Q: The target is GalS, an HTH-type transcriptional regulator from Ruminococcus gnavus: MLIPIPVVLLDAYFETVPCNCVLINNVQGAYLAARHLIRSCKTQPGYLRSSYQISNFAERSSGFYKAIRASGMSSSRSIVHSLTPSMEGAYADMLEIIKNEEELASCYFADNDLIAVGAIKALKENGYRIPQDIGIVGFDNLPLGSVIEPALTTIHVPKQYMGEAAAQKLIDLLHTPGQPPTKTEVSTMLVKRGTV
The starting binder is a nanobody: QVQLQESGGGLVQAGGSLRLSCTYSGQTSRIIRMGWFRQAPGKERETVATISIRLGSTQYADAVKGRFTISRDNAKDTVYLEMNSLKPEDTAVYYCASRSLRTPLGEYSNWGQGTQVTVSS

The two are predicted to dock like this:
């Protein structure tokens, strides 16, 4: 007879199967970012979305558009660009957008910091000032964001706390087997720097 | 907002030359493309020439290719239209326009007041 071993997923979950997991509150984080852009830029923000489809980015999209609708704006009027979620890929994709003279927003939420930094590099090389011409908010609070100029306004993800919460949940499951599976969503916070 | 001021219009004999200038000010770092447009009496306004402020690429209407040259001087925030071999058909009010952030491709968001060009036979 095999003894079941409890499992807690960190920053992942199965959409159709019950599982214990500790996740980022992506909706809350993207909502904060978009609301900050709306208040700071006084225009409808655009969206630099990831070209890859994963649950984290889908939830960030939901949070972004929730802020747009809460401000009385139409979701269909946001300028949206799909960018590769890597620094080099987002840079190349934004250069193509600029080359083709596609419509640009005056501020953007980016699905993560890598997209944000890549886009910023392309925009600055082409004479746009950040944040004076185009404001940008990222997501993750990666170290790279603190070393670019201006430093990246972003959403902080408390990764160490998430690890601790997952470990504690695993301990709880060992002591009390048979609990129904739960999703724990850890809140994020806005980190104001210089890109907005 | 971007403010545009045209100058250099006037009366000229057919075959002659004129240079139009458009000085832009305000939020100029947001400008993507500048253009010259013209409107003759009773006709719709038409594109004459456009230039990318960022890239330097140009576009011309067929009727002016080889005779007109659009150029930019980013140090002076000025765009020029050199008009050579002028014809009576070139008679129109010439407008400068700018395309900035949040403006769809092919649309222009700010316009000057226009300068009259009259080409006599």
């Amino acid at each position: 007879m095999l003894i079941p071993i409890p499992v807690v997923l960190l920053d992942a979950y199965f959409e159709t199967v019950p599982c214990n997991c500790v996740l980022i509150n992506n909706v809350q984080g993207a909502y904060l970012a978009a609301r900050h852009l709306i208040r700071s830029c006084k225009t409808q923000p655009g969206y630099l979305r990831s070209s890859y489809q994963i649950s984290n980015f889908a939830e960030r999209s939901s949070g972004f558009y929730k802020a747009i609708r809460a401000s009385g704006m139409s979701s269909s009027r946001s300028i949206v660009h799909s960018l590769t979620p890597s620094m080099e890929g987002a840079y190349a994709d934004m250069l193509e957008i600029i080359k083709n003279e596609e419509e640009l927003a005056s501020c953007y939420f980016a699905d993560n910091d890598l997209i944000a930094v890549g886009a910023i590099k392309a925009l600055k090389e082409n004479g746009y000032r950040i944040p004076q011409d185009i404001g940008i908010v990222g997501f993750d609070n990666l170290p790279l964001g603190s070393v670019i100029e201006p430093a990246l306004t972003t959403i902080h993800v408390p990764k160490q706390y998430m690890g601790e919460a997952a470990a504690q949940k695993l301990i709880d499951l060992l002591h009390t087997p048979g609990q129904p599976p739960t999703k724990t969503e850890v809140s994020t916070m806005l980190v104001k720097r210089g890109t907005v | 907002q971007v403010q545009l001021q045209e100058s250099g219009g006037g009366l000229v004999q057919a075959g002659g030359s004129l240079r139009l200038s458009c000085t832009y000010s305000g939020q100029t770092s947001r400008i993507i493309r500048m253009g010259w447009f013209r409107q003759a009496p009773g006709k719709e306004r038409e594109t004459v020439a456009t230039i990318s402020i960022r890239l330097g690429s140009t576009q011309y209407a067929d009727a002016v290719k080889g005779r007109f040259t659009i150029s930019r001087d980013n140090a002076k925030d000025t765009v020029y239209l050199e008009m050579n071999s002028l014809k009576p058909e070139d008679t129109a009010v010439y407008y400068c326009a700018s395309r900035s952030l949040r403006t769809p491709l092919g649309e222009y968001s700010n316009w000057g007041q226009g300068t009259q060009v009259t080409v006599s036979s």
How does it sit?

A: All structures and binding effects here are computed estimates, untested by experiment. Numbering is sequential along each chain, not antibody-specific. The nanobody meets mostly target loops. Its CDR1 reaches target R129, Q132 and D133, its CDR2 touches K99, G127 and Y128, and its CDR3 lies along E103 to S106. All three CDRs contact target E101.

Q: Binder L55, in CDR2, packs against target K99 in a helix. What should L55->F do to engagement?

A: Probably weaken it greatly. No reliable pose emerges, so contacts cannot explain the loss. The start remains the working design.

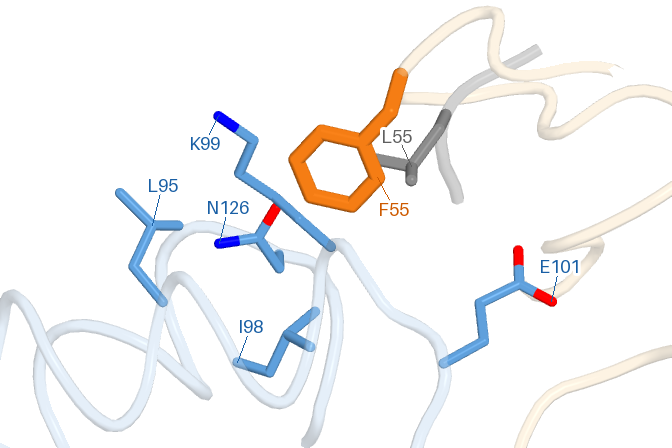
L55->F near target I98, K99 and E101, with the old side chain gray, the new one orange and target residues blue. In every panel, a dashed line is a polar contact in that particular model; the description keeps to bonds found in a majority of the models.

Q: Binder R33, in CDR1, forms a salt bridge with target E101. Does R33->S bind more tightly?

A: No, predicted binding is far weaker, and the placement is uncertain. Serine is short and uncharged, so it presumably cannot replace the bridge.

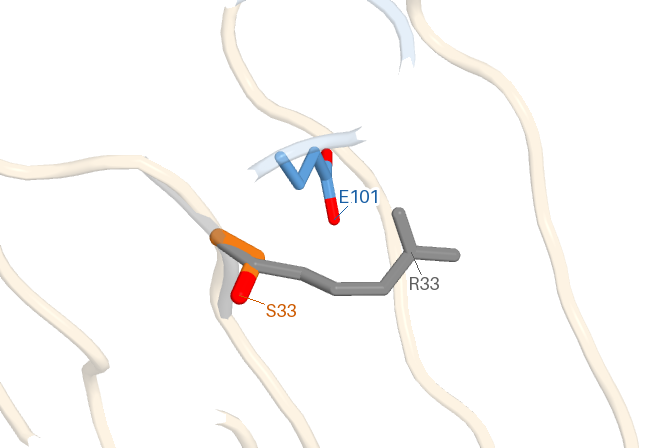
R33->S overlaid on the earlier pose, beside target E101.

Q: Binder I32 rests against that same glutamate. Is I32->H beneficial, detrimental or neutral?

A: Strongly detrimental in the prediction, with no dependable pose. A polar ring may fit poorly where a branched hydrocarbon sat.

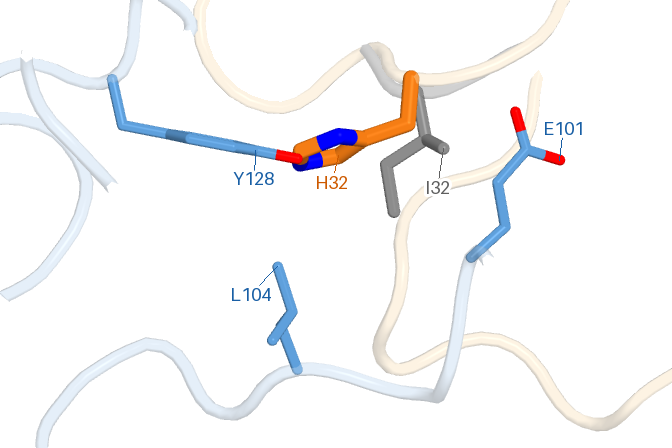
I32->H overlaid on the earlier pose, near target E101, L104 and Y128.

Q: Binder R102, in CDR3, packs on target T43, A105 and S106 and makes a backbone-to-backbone hydrogen bond with L104. If I only want improvements, does R102->K qualify?

A: It doesn't; predicted binding drops sharply. The variant cannot be placed with confidence, and keeping the positive charge appears insufficient.

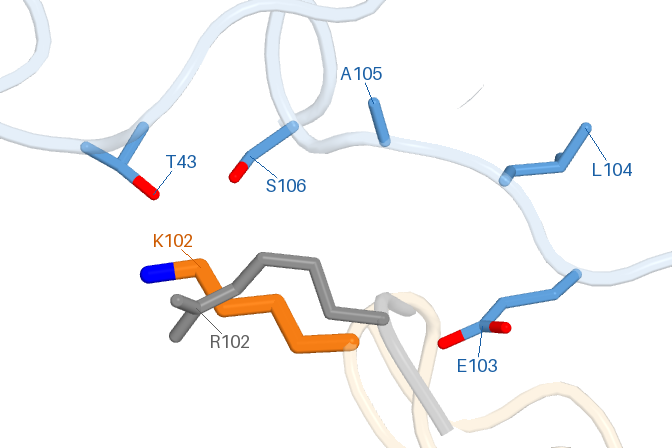
R102->K near target T43, L104, A105 and S106.

Q: What would L55->R do, replacing the binder leucine that leans on target K99?

A: Probably weaken engagement severely. The pose is unresolved, though a positive charge beside a lysine could be unfavorable.

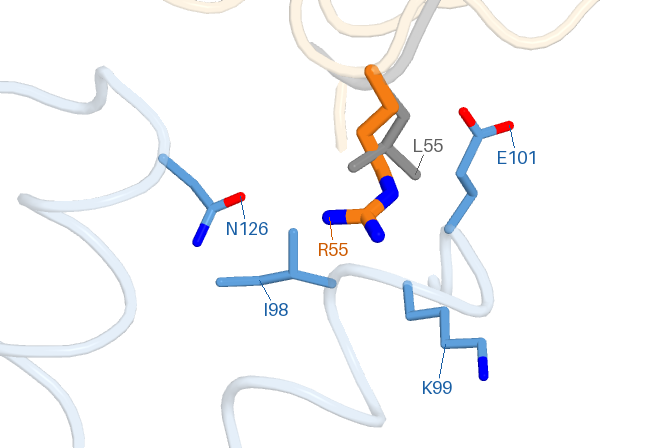
L55->R overlaid on the earlier pose, near target I98, K99 and E101.

Q: Binder R54, in CDR2, hydrogen-bonds to the backbone of target G127 and packs on Y128. Is R54->Y tighter?

A: No, it is modelled as much weaker, without a trustworthy pose. A rigid ring may be unable to reach the backbone as flexible arginine does. The start is still the working design.

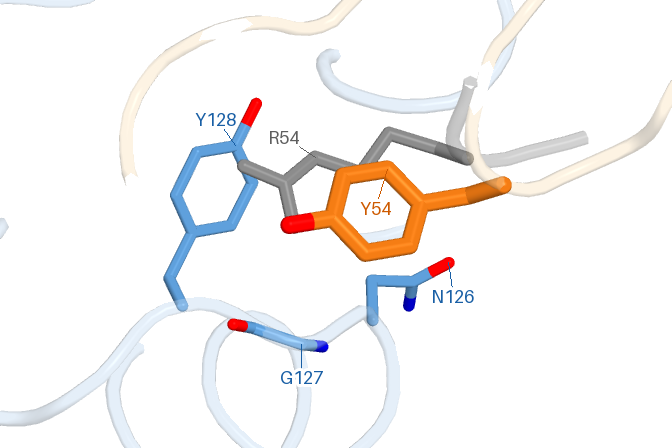
R54->Y overlaid on the earlier pose, near target N126, G127 and Y128.

Q: Take L55->F, S100->G and L105->K together. Binder L55 touches target K99; in CDR3, S100 has no consistent contact and L105 packs on target E101. Which label fits?

A: Beneficial, by prediction, and this becomes the working design. F55 covers target I98 as well as K99, K105 hydrogen-bonds to the backbone of target N100, and G100 makes no lasting contact. Binder R54 loses its bond to target G127, and binder L101 leaves target S106.

Since L55->F alone fared badly, context evidently matters. Glycine may let CDR3 adjust while lysine adds a polar anchor, but no single mutation can take the credit.

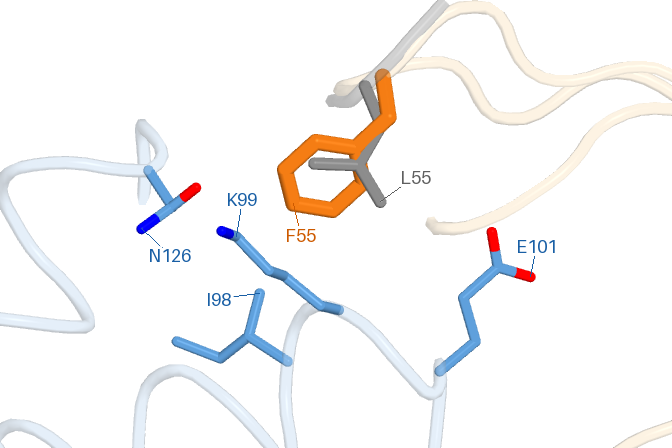
L55->F near target I98, K99, E101 and N126.

Q: Binder R99, in CDR3, hydrogen-bonds to the backbone of target E101. Does R99->K count as an improvement?

A: It doesn't; computed binding falls steeply. The lysine forms a salt bridge with target E101, and binder L101 gains packing on target Y128. However, binder S29 loses its hydrogen bonds to target R129 and D133, and binder R30 loses its bond to the Q132 backbone. The new bridge seems to come at the cost of CDR1's hold.

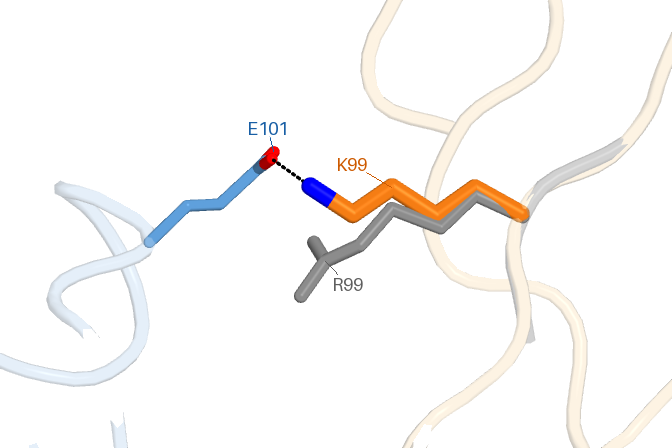
R99->K beside target E101, with the old binder overlaid on the new pose.

Q: Binder R30, in CDR1, bonds to the target Q132 backbone and now both packs and forms a salt bridge with D133. Binder P104 packs on target E103, and binder K105 bonds to the target N100 backbone. What follows from R30->N, P104->S and K105->L together?

A: Probably much weaker engagement, with no credible pose. Leucine's side chain cannot donate lysine's hydrogen bond, and serine loosens a loop that proline restrains, but the effects cannot be separated.

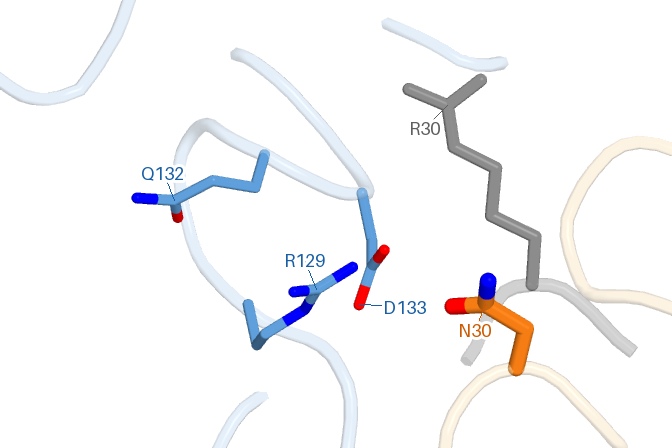
R30->N near target R129, Q132 and D133.

Q: Does R30->T alone, replacing that arginine at target Q132 and D133, bind more tightly?

A: Yes, it is predicted to, and it becomes the working design. T30 only packs on target D133, giving up the salt bridge and backbone bond. Elsewhere, binder R54 gains a hydrogen bond to target Y128, binder L101 regains packing on target S106, and binder R102 hydrogen-bonds to S106. A compact residue here may let the other loops settle better.

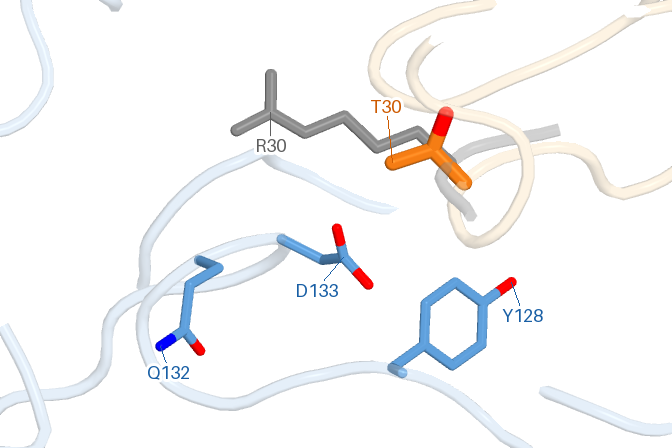
R30->T near target Y128, Q132 and D133.

Q: Binder R33 bridges to target E101, binder R54 bonds to target Y128 and the N126 backbone, and binder L101 packs on target L104, S106 and I134. How would you label R33->S, R54->Y and L101->N combined?

A: Heavily detrimental as modelled, and the binder finds no convincing position. The first two mutations each did badly on the starting design, so this says little about L101->N, although asparagine seems ill suited to nonpolar neighbors.

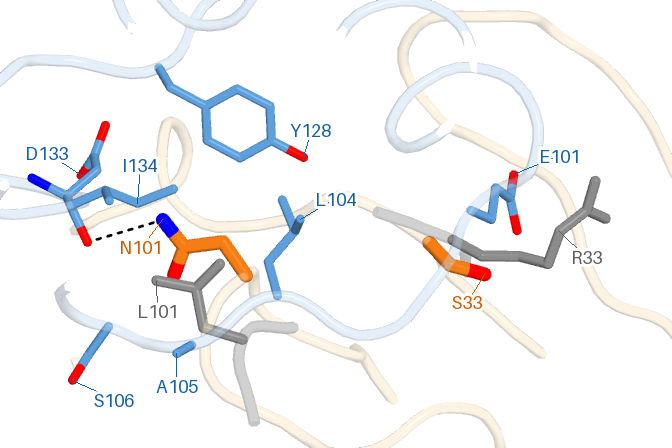
L101->N and R33->S near target E101, L104, S106 and I134.

Q: Binder R102 packs on target T43 and A105, pairs backbones with L104 and hydrogen-bonds to S106. Is R102->N worth keeping?

A: It is; predicted binding goes up, making this the working design. Asparagine keeps all those contacts, so they don't explain the gain. With lysine faring badly earlier, a short neutral side chain may suit this spot better than a long charged one.

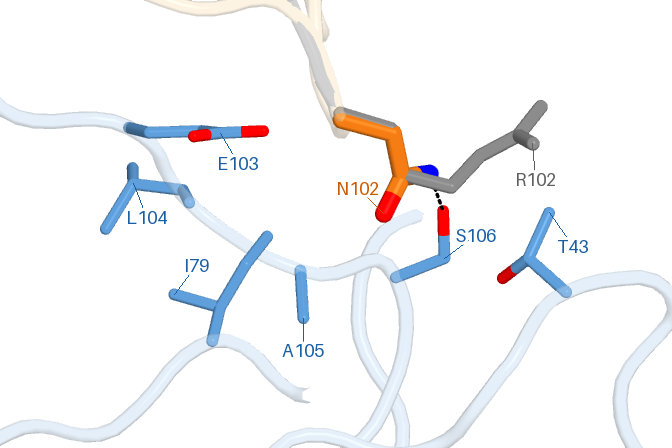
R102->N near target T43, L104, A105 and S106.

Q: Binder S29 bonds to target R129 and D133, binder R99 to the target E101 backbone, and binder L101 packs on target L104, S106 and I134. What do you expect from S29->N, R99->Y and L101->A together?

A: Probably a large loss of engagement, and the pose is too uncertain to read. Alanine offers less nonpolar surface, and the other mutations may upset hydrogen bonds. Any of them could be responsible.

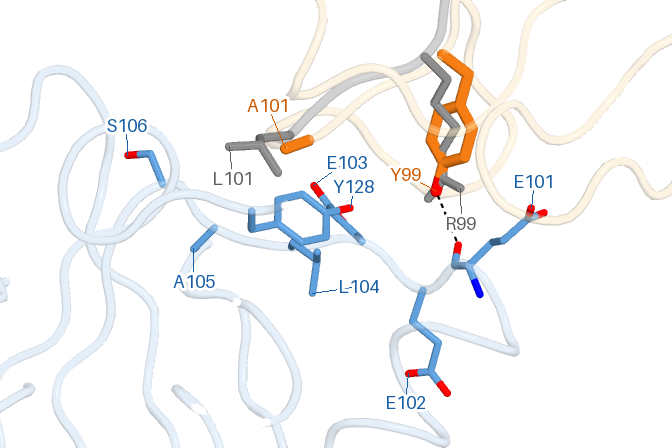
L101->A and R99->Y near target E101, L104, S106 and Y128.

Q: Binder R54 packs on target N126 and Y128, hydrogen-bonding to Y128 and the N126 backbone. Is R54->K tighter?

A: No, predicted binding is essentially unchanged, and the working design keeps arginine. Lysine retains the backbone bond and the packing on Y128, while losing the other contacts. Given tyrosine's earlier showing, a long, flexible, positive donor is probably what matters.

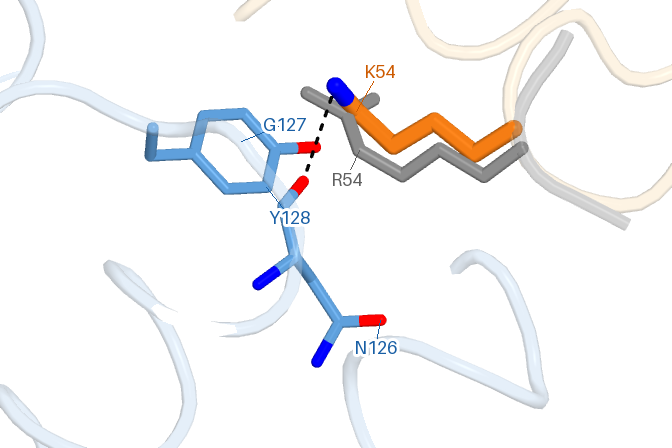
R54->K near target N126, G127 and Y128.

Q: Binder T30 packs on target D133. Does T30->N help, hurt or make no difference?

A: It hurts, according to the prediction, so threonine stays. Asparagine only grazes D133, suggesting that threonine's branched shape fills the space better.

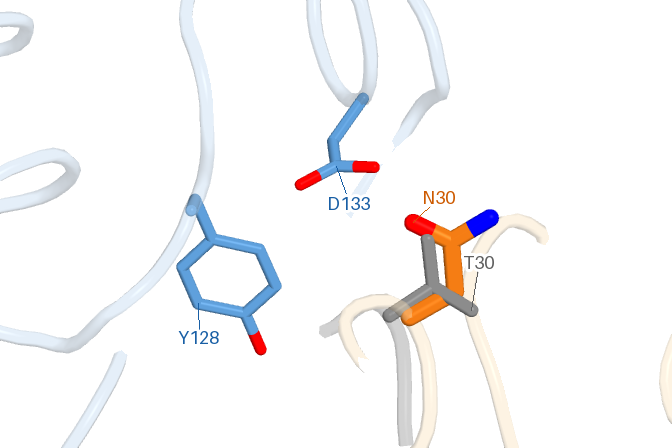
T30->N near target Y128 and D133.

Q: Which design is best overall?

A: The one carrying R30->T, L55->F, S100->G, R102->N and L105->K. It has a confidently modelled interface and is predicted to bind far better than the start.
Its sequence is: QVQLQESGGGLVQAGGSLRLSCTYSGQTSTIIRMGWFRQAPGKERETVATISIRFGSTQYADAVKGRFTISRDNAKDTVYLEMNSLKPEDTAVYYCASRGLNTPKGEYSNWGQGTQVTVSS

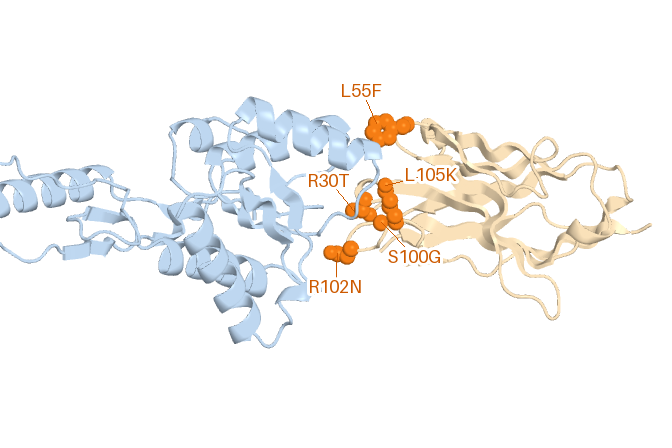
The whole final complex, with the target pale blue, the binder pale orange and side chains that differ from the start as orange spheres.

Q: What does this target want from a binder?

A: The predictions favor surrounding target E101, with binder R33 supplying a salt bridge, S52 and R99 hydrogen bonds, and I32 and K105 packing. Near target D133, they favor S29 as a hydrogen-bond partner and compact, branched T30. Binder position 54 suits arginine or lysine reaching the target N126 backbone.

In CDR3, the favored design sets nonpolar L101 against target L104 and I134, P104 against target E103, and short, neutral N102 alongside target L104 to S106. Binder F55 covers target I98 and K99, but is supported only in the company of G100 and K105.

The predictions argue against serine at binder position 33, histidine at 32, asparagine at 30, tyrosine at 54 and arginine at 55. They also caution against assuming lysine can replace arginine: that swap is tolerated at 54 but costly at 99 and 102.